Client: On one loop of this target, a phenylalanine is followed directly by an aspartate, so a greasy ring sits beside a negative charge. I want to learn what a binder needs there. The target is a Fic/DOC family protein from Methanomethylovorans, and the binder is a nanobody. Both are numbered sequentially along the chains shown.
Target sequence: MYIVTADNIKDIHDEVIANSGGSPGVLIIGTLEHISFECNRKQRAFVKAAVALHGVVTMHPFFDGNKRTGLAIAYVILRSHGYELQAEEEDIIDFLLQVACYKVDLKGVEEWFRKSTVRA
Starting nanobody: QVQLQESGGGLVQAGGSLRLSCAASGRTFSRYNMGWFRQAPGKEREFVTAIISNGGSTNYADSVKGRFTISRDNAKNTAYLQMNSLKPEDTAVYYCAGKEVDGGESYDGPVYWGQGTQVTVSS

This is the structural model for those sequences.
């Protein structure tokens, strides 16, 4: 069972900024702890990944890079459970924008992962 | 887009205090998370502190925690950085930064930067 921690999410954010640019900085540290706690209460891969992605994208624990980090941590969770995300970049970007605008809730993110992943 | 202008920098003795202001114009200030960054000569720009758009949460780099306080006044479209117990290592150009909460219509919208204000702390 993959365990999500605030430090893991921060490390992933650091990698995202280093690899693709942007500004560092945690905006709300308590939100990272909350997201990790909620993720670790879930057993199913798609639910766990959905909590992480939706949480980071909508609650903005970071000053910059929340969408990219939310995707990155979800990818790590999915891969750790034997799944690989299979979606076109344009579809991923559109999906992340919808999540950020509150047009897709937690259940919607879970459904999107179910439709957009394959067994690795 | 938002335009940001810092003020209040200057020369101060170690142990002293300084208050920086960041005046915002353009788009609605209340939609922006605000932060302060600094860059010392020959170093990369580093995060100092940030405050959420509604003022409800703040975060600080370990090096300034307990000495610096960020605040905002959304009615005046201004963010502030109160710097106390200043040390020579706080010497840098300080930049105000703004990031729209929703990111607008584009993926990972930009961080908006001010021009910077010099803070010099003498021993």
């Amino acid at each position: 069972m993959y365990i999500v921690t605030a430090d893991n999410i921060k490390d992933i954010h650091d990698e995202v900024i280093a690899n693709s640019g942007g500004s560092p900085g945690v905006l709300i540290i308590g939100t990272l702890e909350h997201i990790s706690f909620e993720c670790n209460r879930k057993q199913r891969a798609f639910v766990k990944a959905a909590v992480a992605l939706h949480g980071v994208v909508t609650m903005h624990p970071f000053f910059d890079g929340n969408k990219r980090t939310g995707l990155a941590i979800a990818y790590v969770i999915l891969r750790s459970h034997g799944y690989e995300l299979q979606a076109e970049e344009e579809d991923i970007i559109d999906f992340l924008l919808q999540v950020a605008c509150y047009k897709v809730d937690l259940k919607g993110v879970e459904e999107w992962f179910r439709k957009s992943t394959v067994r690795a | 887009q938002v335009q940001l202008q810092e003020s209040g920098g200057g020369l101060v003795q170690a142990g002293g205090s300084l208050r920086l202001s960041c005046a915002a114009s353009g788009r609605t200030f209340s939609r922006y998370n605000m932060g302060w960054f600094r860059q010392a000569p020959g170093k990369e720009r580093e995060f100092v502190t940030a405050i959420i758009s509604n003022g409800g949460s703040t975060n600080y780099a370990d090096s300034v925690k307990g000495r610096f306080t960020i605040s905002r006044d959304n009615a005046k479209n201004t963010a502030y950085l109160q710097m106390n117990s200043l040390k020579p290592e706080d010497t840098a150009v300080y930049y105000c930064a703004g990031k729209e909460v929703d990111g607008g219509e584009s993926y990972d919208g930009p961080v908006y930067w001010g021009q910077g204000t010099q803070v010099t702390v003498s021993s």

Consultant: That pair is Phe63 and Asp64 of the target. Everything we discuss, structures and outcomes alike, is a computed prediction; nothing has been measured in a laboratory. In the starting model, the binder's Phe37, Ala97, Lys99 and Val111 pack against Phe63, and Lys99 also forms a salt bridge with Asp64. Binder Asn33 and Asn59 reach the target's Val26-Leu27 loop, Phe47 rests on Gly25, and Tyr107 and Asp108 cover the helices around Arg68 and Ile93.

Client: The first trial is Gly35Tyr + Ser57Tyr, in CDR1 and CDR2. How do two tyrosines do?

Consultant: The pair is predicted to be strongly harmful, so the parent stays. Gly35 only brushes Phe63, and Ser57 has slight contact with Leu27 and Ile28. The model finds no reliable placement for the variant, so its new contacts can't be read. Two bulky rings may crowd the surface, but the trial can't separate them.

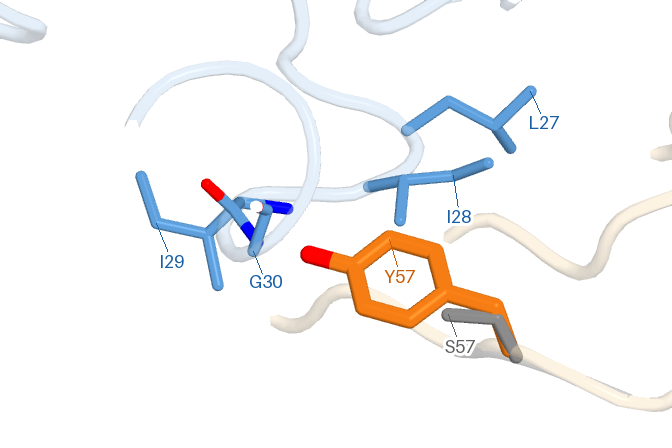
Ser57Tyr laid onto the earlier pose, near target residues Leu27, Ile28, Ile29 and Gly30, with the old side chain gray, the new one orange and the target blue. Dashes in these pictures mark polar contacts in a single prediction; some don't hold up in repeat predictions, and the text doesn't count them.

Client: Next is Ser57Thr + Lys99Arg. Both look conservative: a small hydroxyl residue for another, and one positive charge for another.

Consultant: Even so, the double mutant ranks far worse than the parent and is dropped. Lys99 packs on Phe63 and pairs with Asp64, while Ser57 lies lightly by Leu27 and Ile28. No trustworthy pose emerges for the replacements. Arginine keeps the charge, so loss of charge can't be the explanation, and the contacts don't supply another.

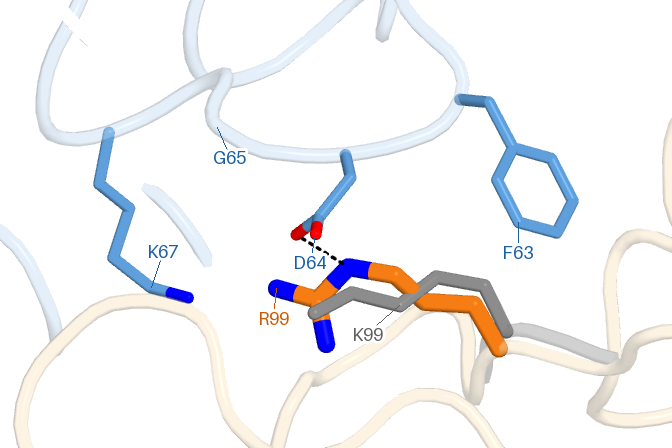
Lys99Arg beside target residues Phe63, Asp64, Gly65 and Lys67.

Client: Now a single mutation at the other CDR3 residue by that pair: Val111Asn.

Consultant: Predicted affinity falls, and the parent is kept. Valine packs on Phe63 and Asp64; asparagine instead hydrogen-bonds to Ser23 and Asp64. Nearby, the binder's Asp108 gains contact with Gly65 and a hydrogen bond to the backbone of Lys67, while Tyr107 loses its packing on Lys67. A likely reason is that a polar side chain is a poor substitute for a greasy one against Phe63, even with new hydrogen bonds.

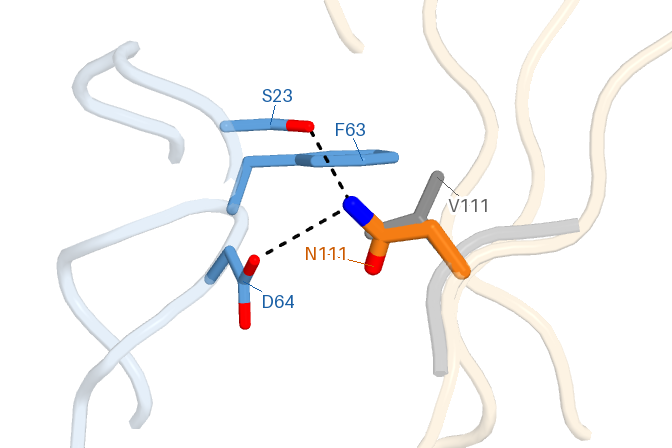
Val111Asn beside target residues Ser23, Phe63 and Asp64.

Client: Lys99Arg returns, this time with a trimmed neighbor in CDR3: Lys99Arg + Val101Ala.

Consultant: This combination is predicted to diminish binding, so it isn't carried forward. The parent's Lys99 holds Phe63 and Asp64, and Val101 lightly touches His60. The model is unsure where the new side chains go. Arginine has now appeared in two losing pairs, which hints that lysine suits the spot better, but neither trial tests it alone.

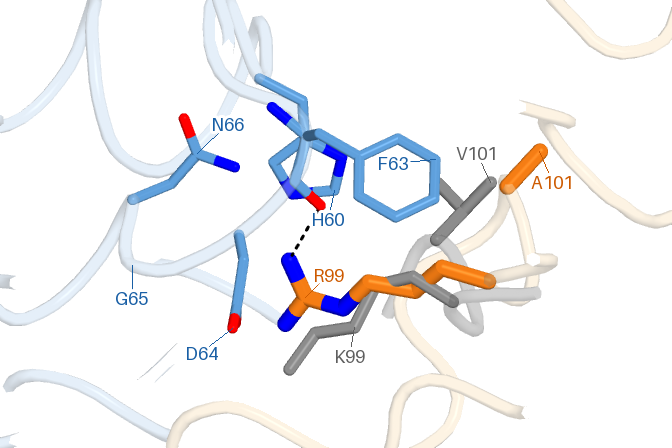
Lys99Arg + Val101Ala near target residues His60, Phe63, Asp64, Gly65 and Asn66.

Client: What about a more drastic pair in the same loop, Lys99Pro + Tyr107Leu?

Consultant: It ranks far worse, and the parent stands. Lys99 provides the salt bridge to Asp64, and Tyr107 packs on Lys67, Arg68, Ile93 and Leu96. The variant has no dependable pose. Proline can't carry lysine's charge, and leucine has no aromatic ring, so either change could plausibly hurt; their shares remain unknown.

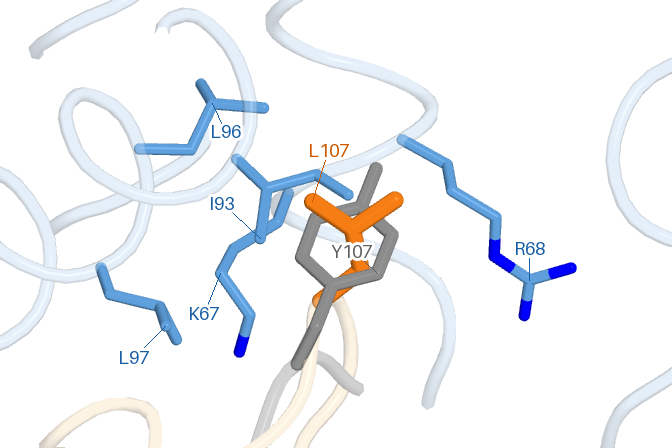
Tyr107Leu near target residues Lys67, Arg68, Ile93, Leu96 and Leu97.

Client: Next door to Tyr107 is Ser106, near a greasy helix of the target. The trial is Ser106Leu.

Consultant: The mutation is predicted to be harmful, and the parent is unchanged. Serine has only a glancing contact with Leu97, whereas leucine packs on Ile93. Asp108 also gains contact with Gly65 and a hydrogen bond to the Lys67 backbone. But Tyr107 loses its packing on Lys67 and Leu96. The new leucine probably competes with the tyrosine for the same greasy patch.

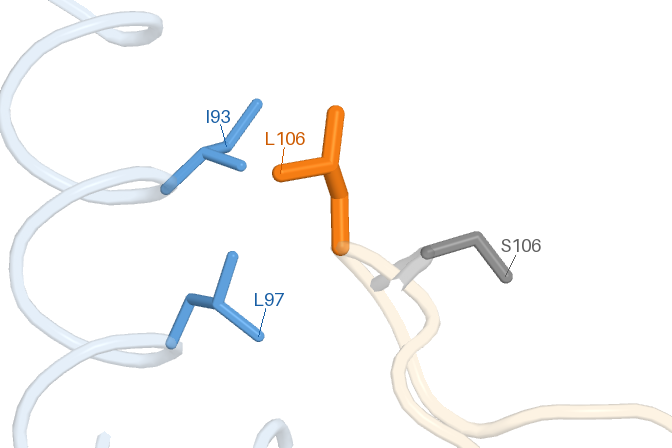
Ser106Leu near target residues Ile93 and Leu97.

Client: Back to CDR1, with one mutation: Gly35Gln.

Consultant: Predicted affinity drops sharply, so the parent remains. Glycine scarcely meets Phe63, and glutamine's placement can't be modelled with confidence. Glycine has no side chain, so the likeliest problem is the added bulk. This is a single mutation, so the loss belongs to position 35.

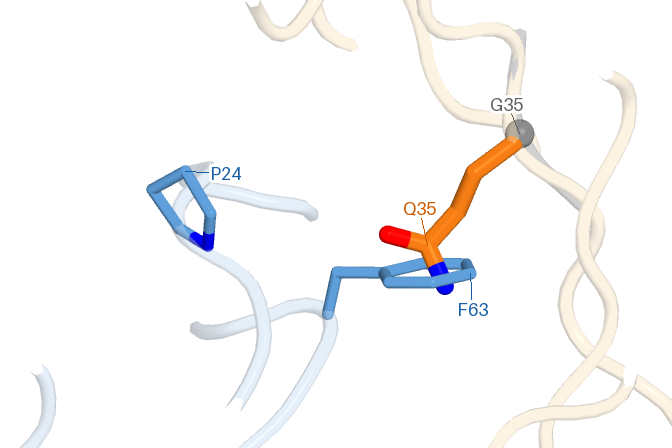
Gly35Gln laid onto the earlier pose, near target residues Pro24 and Phe63.

Client: Then the two asparagines facing the Val26-Leu27 loop change together: Asn33His + Asn59Tyr.

Consultant: Together they rank far worse than the parent, which is retained. Asn33 packs on Leu27. Asn59 packs on Val26 and Leu27, and its side chain hydrogen-bonds to the backbone of Val26. The model gives no firm position for either replacement. Both add a larger ring, which may fit poorly, but the damage can't be assigned to one of them.

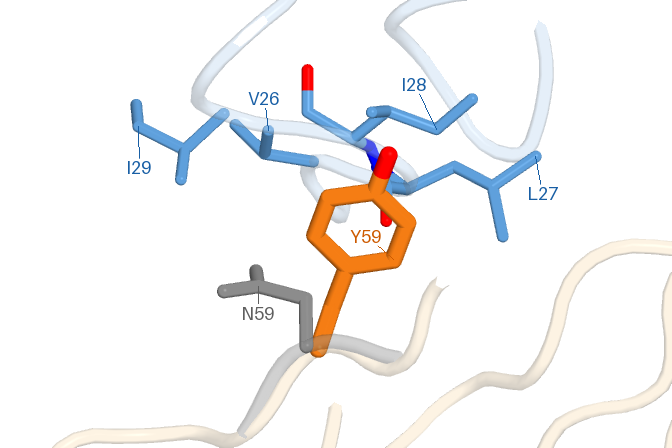
Asn59Tyr laid onto the earlier pose, near target residues Val26, Leu27, Ile28 and Ile29.

Client: Also in CDR2, Ile52Thr swaps a greasy residue for a smaller, more polar one, close to target Leu27 and Ile28.

Consultant: It is predicted to be helpful, and Thr52 joins the parent. Isoleucine has only marginal contact with Leu27 and Ile28, while threonine packs on both. The smaller side chain may simply fit better here, although it is less greasy.

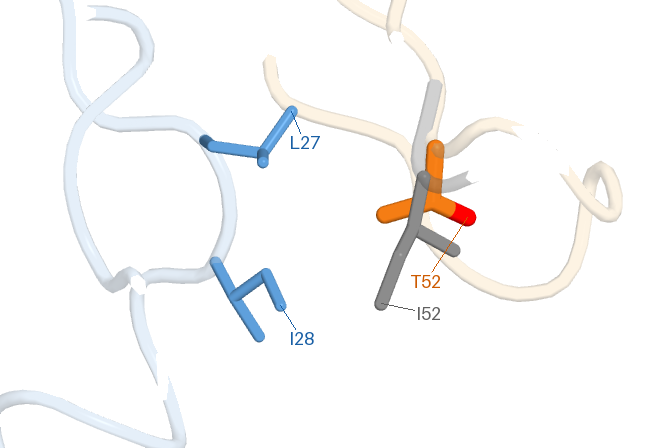
Ile52Thr beside target residues Leu27 and Ile28.

Client: With Thr52 in place, position 35 is tried with a negative charge: Gly35Asp.

Consultant: This ranks far worse, and the Thr52 parent stays. Aspartate does find partners, hydrogen-bonding to the target's His60 and Tyr102 and packing on Tyr102, where glycine merely grazed Phe63. But the binder now sits in a different pose. New hydrogen bonds evidently don't make up for that in the prediction.

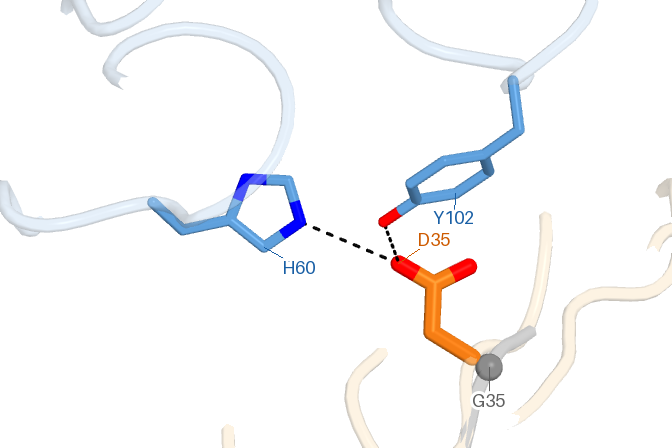
Gly35Asp beside target residues His60 and Tyr102, with the old binder laid onto the new pose.

Client: Now Tyr107Phe + Pro110Thr in CDR3. The first removes only a hydroxyl; the second replaces a rigid residue.

Consultant: The pair is predicted to boost binding and becomes the new parent. In the Thr52 parent's model, Tyr107 has no steady contact with the target; Phe107 packs on Lys67, Arg68, Ile93 and Leu96. Position 110 has no steady contact before or after. An aromatic ring without a polar hydroxyl plausibly suits this mostly greasy patch, but the trial doesn't isolate Phe107's share from Thr110's.

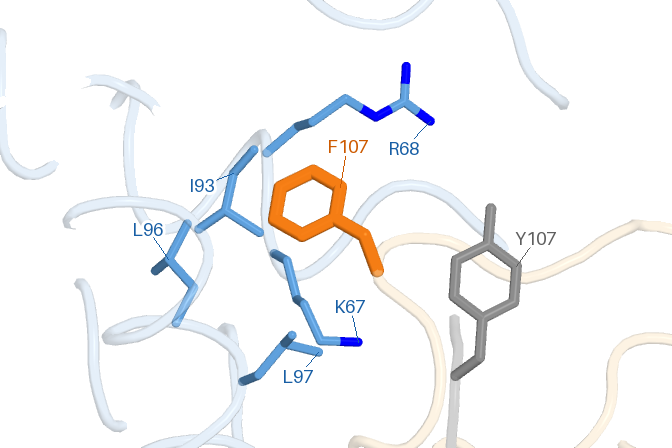
Tyr107Phe near target residues Lys67, Arg68, Ile93, Leu96 and Leu97, with the old binder laid onto the new pose.

Client: Next, Asp108Tyr + Val111Ala. One gives up a negative charge near Arg68, and the other shortens a greasy side chain.

Consultant: Predicted affinity falls steeply, and the parent holds. Asp108 packs on Arg68 and forms a salt bridge with it; tyrosine only packs. Val111 covers Phe63 and Asp64, but alanine just skims Ser23. Binder Phe47 gains contact with Pro24. Losing both the charge pairing and the greasy cover may explain the drop, in unknown proportions.

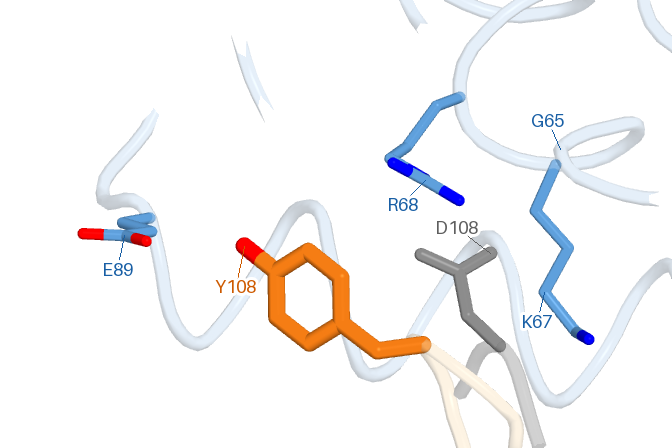
Asp108Tyr near target residues Gly65, Lys67, Arg68 and Glu89.

Client: Asn33Phe is a single mutation that puts an aromatic ring near Leu27 and Phe63.

Consultant: It is predicted to be very harmful, so Asn33 stays. The contacts don't show why. Asparagine packs on Leu27 and Phe63; phenylalanine keeps both and adds His60. Binder Ala50 gains Phe63, and binder Asp102 gains His60. More contact does not mean a better rank.

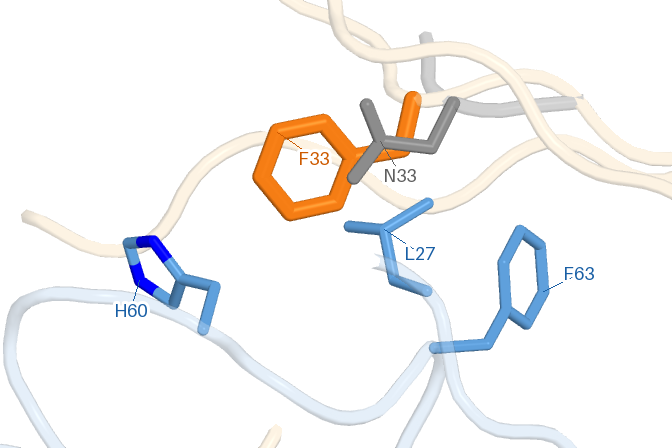
Asn33Phe near target residues Leu27, His60 and Phe63.

Client: What of Gly103Glu + Asp108Asn, which adds a charge at one CDR3 position and removes one at another?

Consultant: The double mutant ranks better and becomes the parent. Gly103 faintly touches Cys101 of the target, and Glu103 has no steady contact. At 108, the salt bridge to Arg68 gives way to a hydrogen bond, and the packing on Arg68 remains. A neutral side chain may be easier to place with Asp64 nearby, but Glu103's part is unresolved.

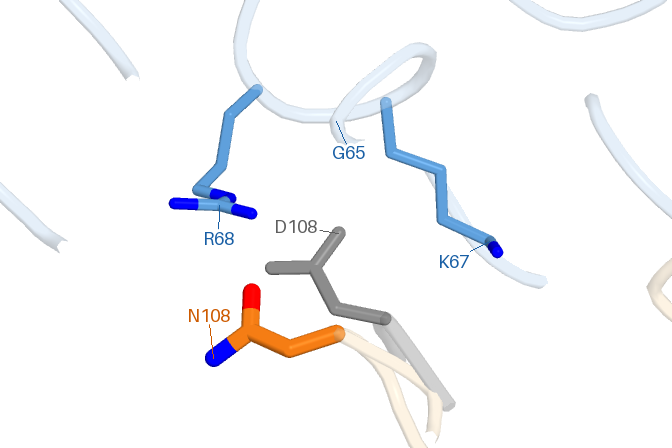
Asp108Asn near target residues Gly65, Lys67 and Arg68.

Client: And Thr52Leu + Asn108Glu, which revisits both CDR2 and CDR3?

Consultant: Together they are predicted to diminish binding severely, and the parent is kept. Leu52 still packs on Leu27 and Ile28, but Asn33 loses its packing on Leu27. Glu108 pairs with Arg68 and hydrogen-bonds to its backbone, yet its negative charge lies close to Asp64. That repulsion is a plausible cost, though leucine may contribute too.

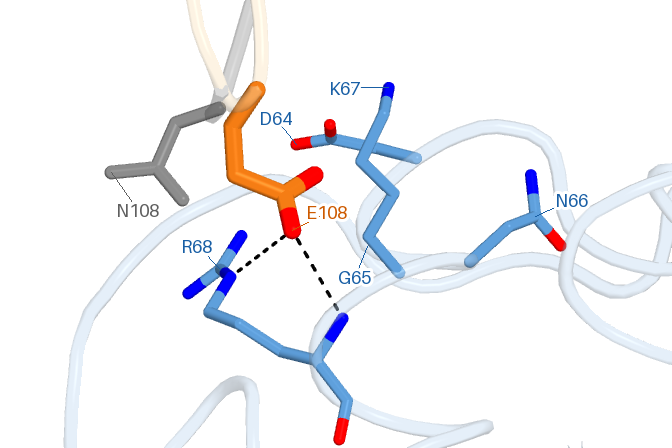
Asn108Glu near target residues Asp64, Gly65, Asn66, Lys67 and Arg68.

Client: So which design finishes best?

Consultant: The parent from the Gly103Glu + Asp108Asn trial. It also carries Ile52Thr, Tyr107Phe and Pro110Thr, and it ranks far better than the start in the predictions.
Final design: QVQLQESGGGLVQAGGSLRLSCAASGRTFSRYNMGWFRQAPGKEREFVTAITSNGGSTNYADSVKGRFTISRDNAKNTAYLQMNSLKPEDTAVYYCAGKEVDEGESFNGTVYWGQGTQVTVSS

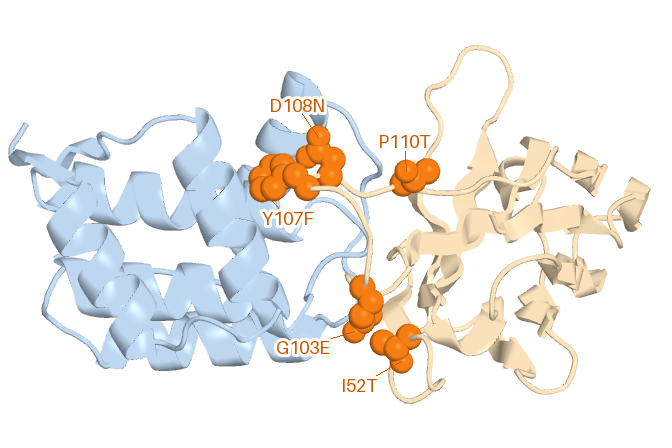
The whole final complex, with the target pale blue, the binder pale orange and the side chains that differ from the start shown as orange spheres.

Client: What, then, does this target want from a binder?

Consultant: The predictions favor a greasy cover over Phe63 with a positive charge beside it for Asp64. Val111 supplies part of that cover, and polar asparagine does worse there; alanine also loses, but only in a pair. Lys99 serves both neighbors, and every pair replacing it loses, even with arginine.

By Ile93 and Leu96, they favor an aromatic residue at 107, with phenylalanine in the best design, and a small serine at 106 that leaves it room. For Arg68, they favor a side chain at 108 that can hydrogen-bond without a negative charge near Asp64; asparagine fits that, though its evidence comes from pairs.

Along Val26, Leu27 and Ile28, modest side chains do best: Thr52, Asn59 and Asn33, where phenylalanine alone is strongly unfavorable. Gly35 should stay bare, since every side chain tried there ranks far worse. Above all, avoid judging a mutation by its contact count: several losing variants gain contacts.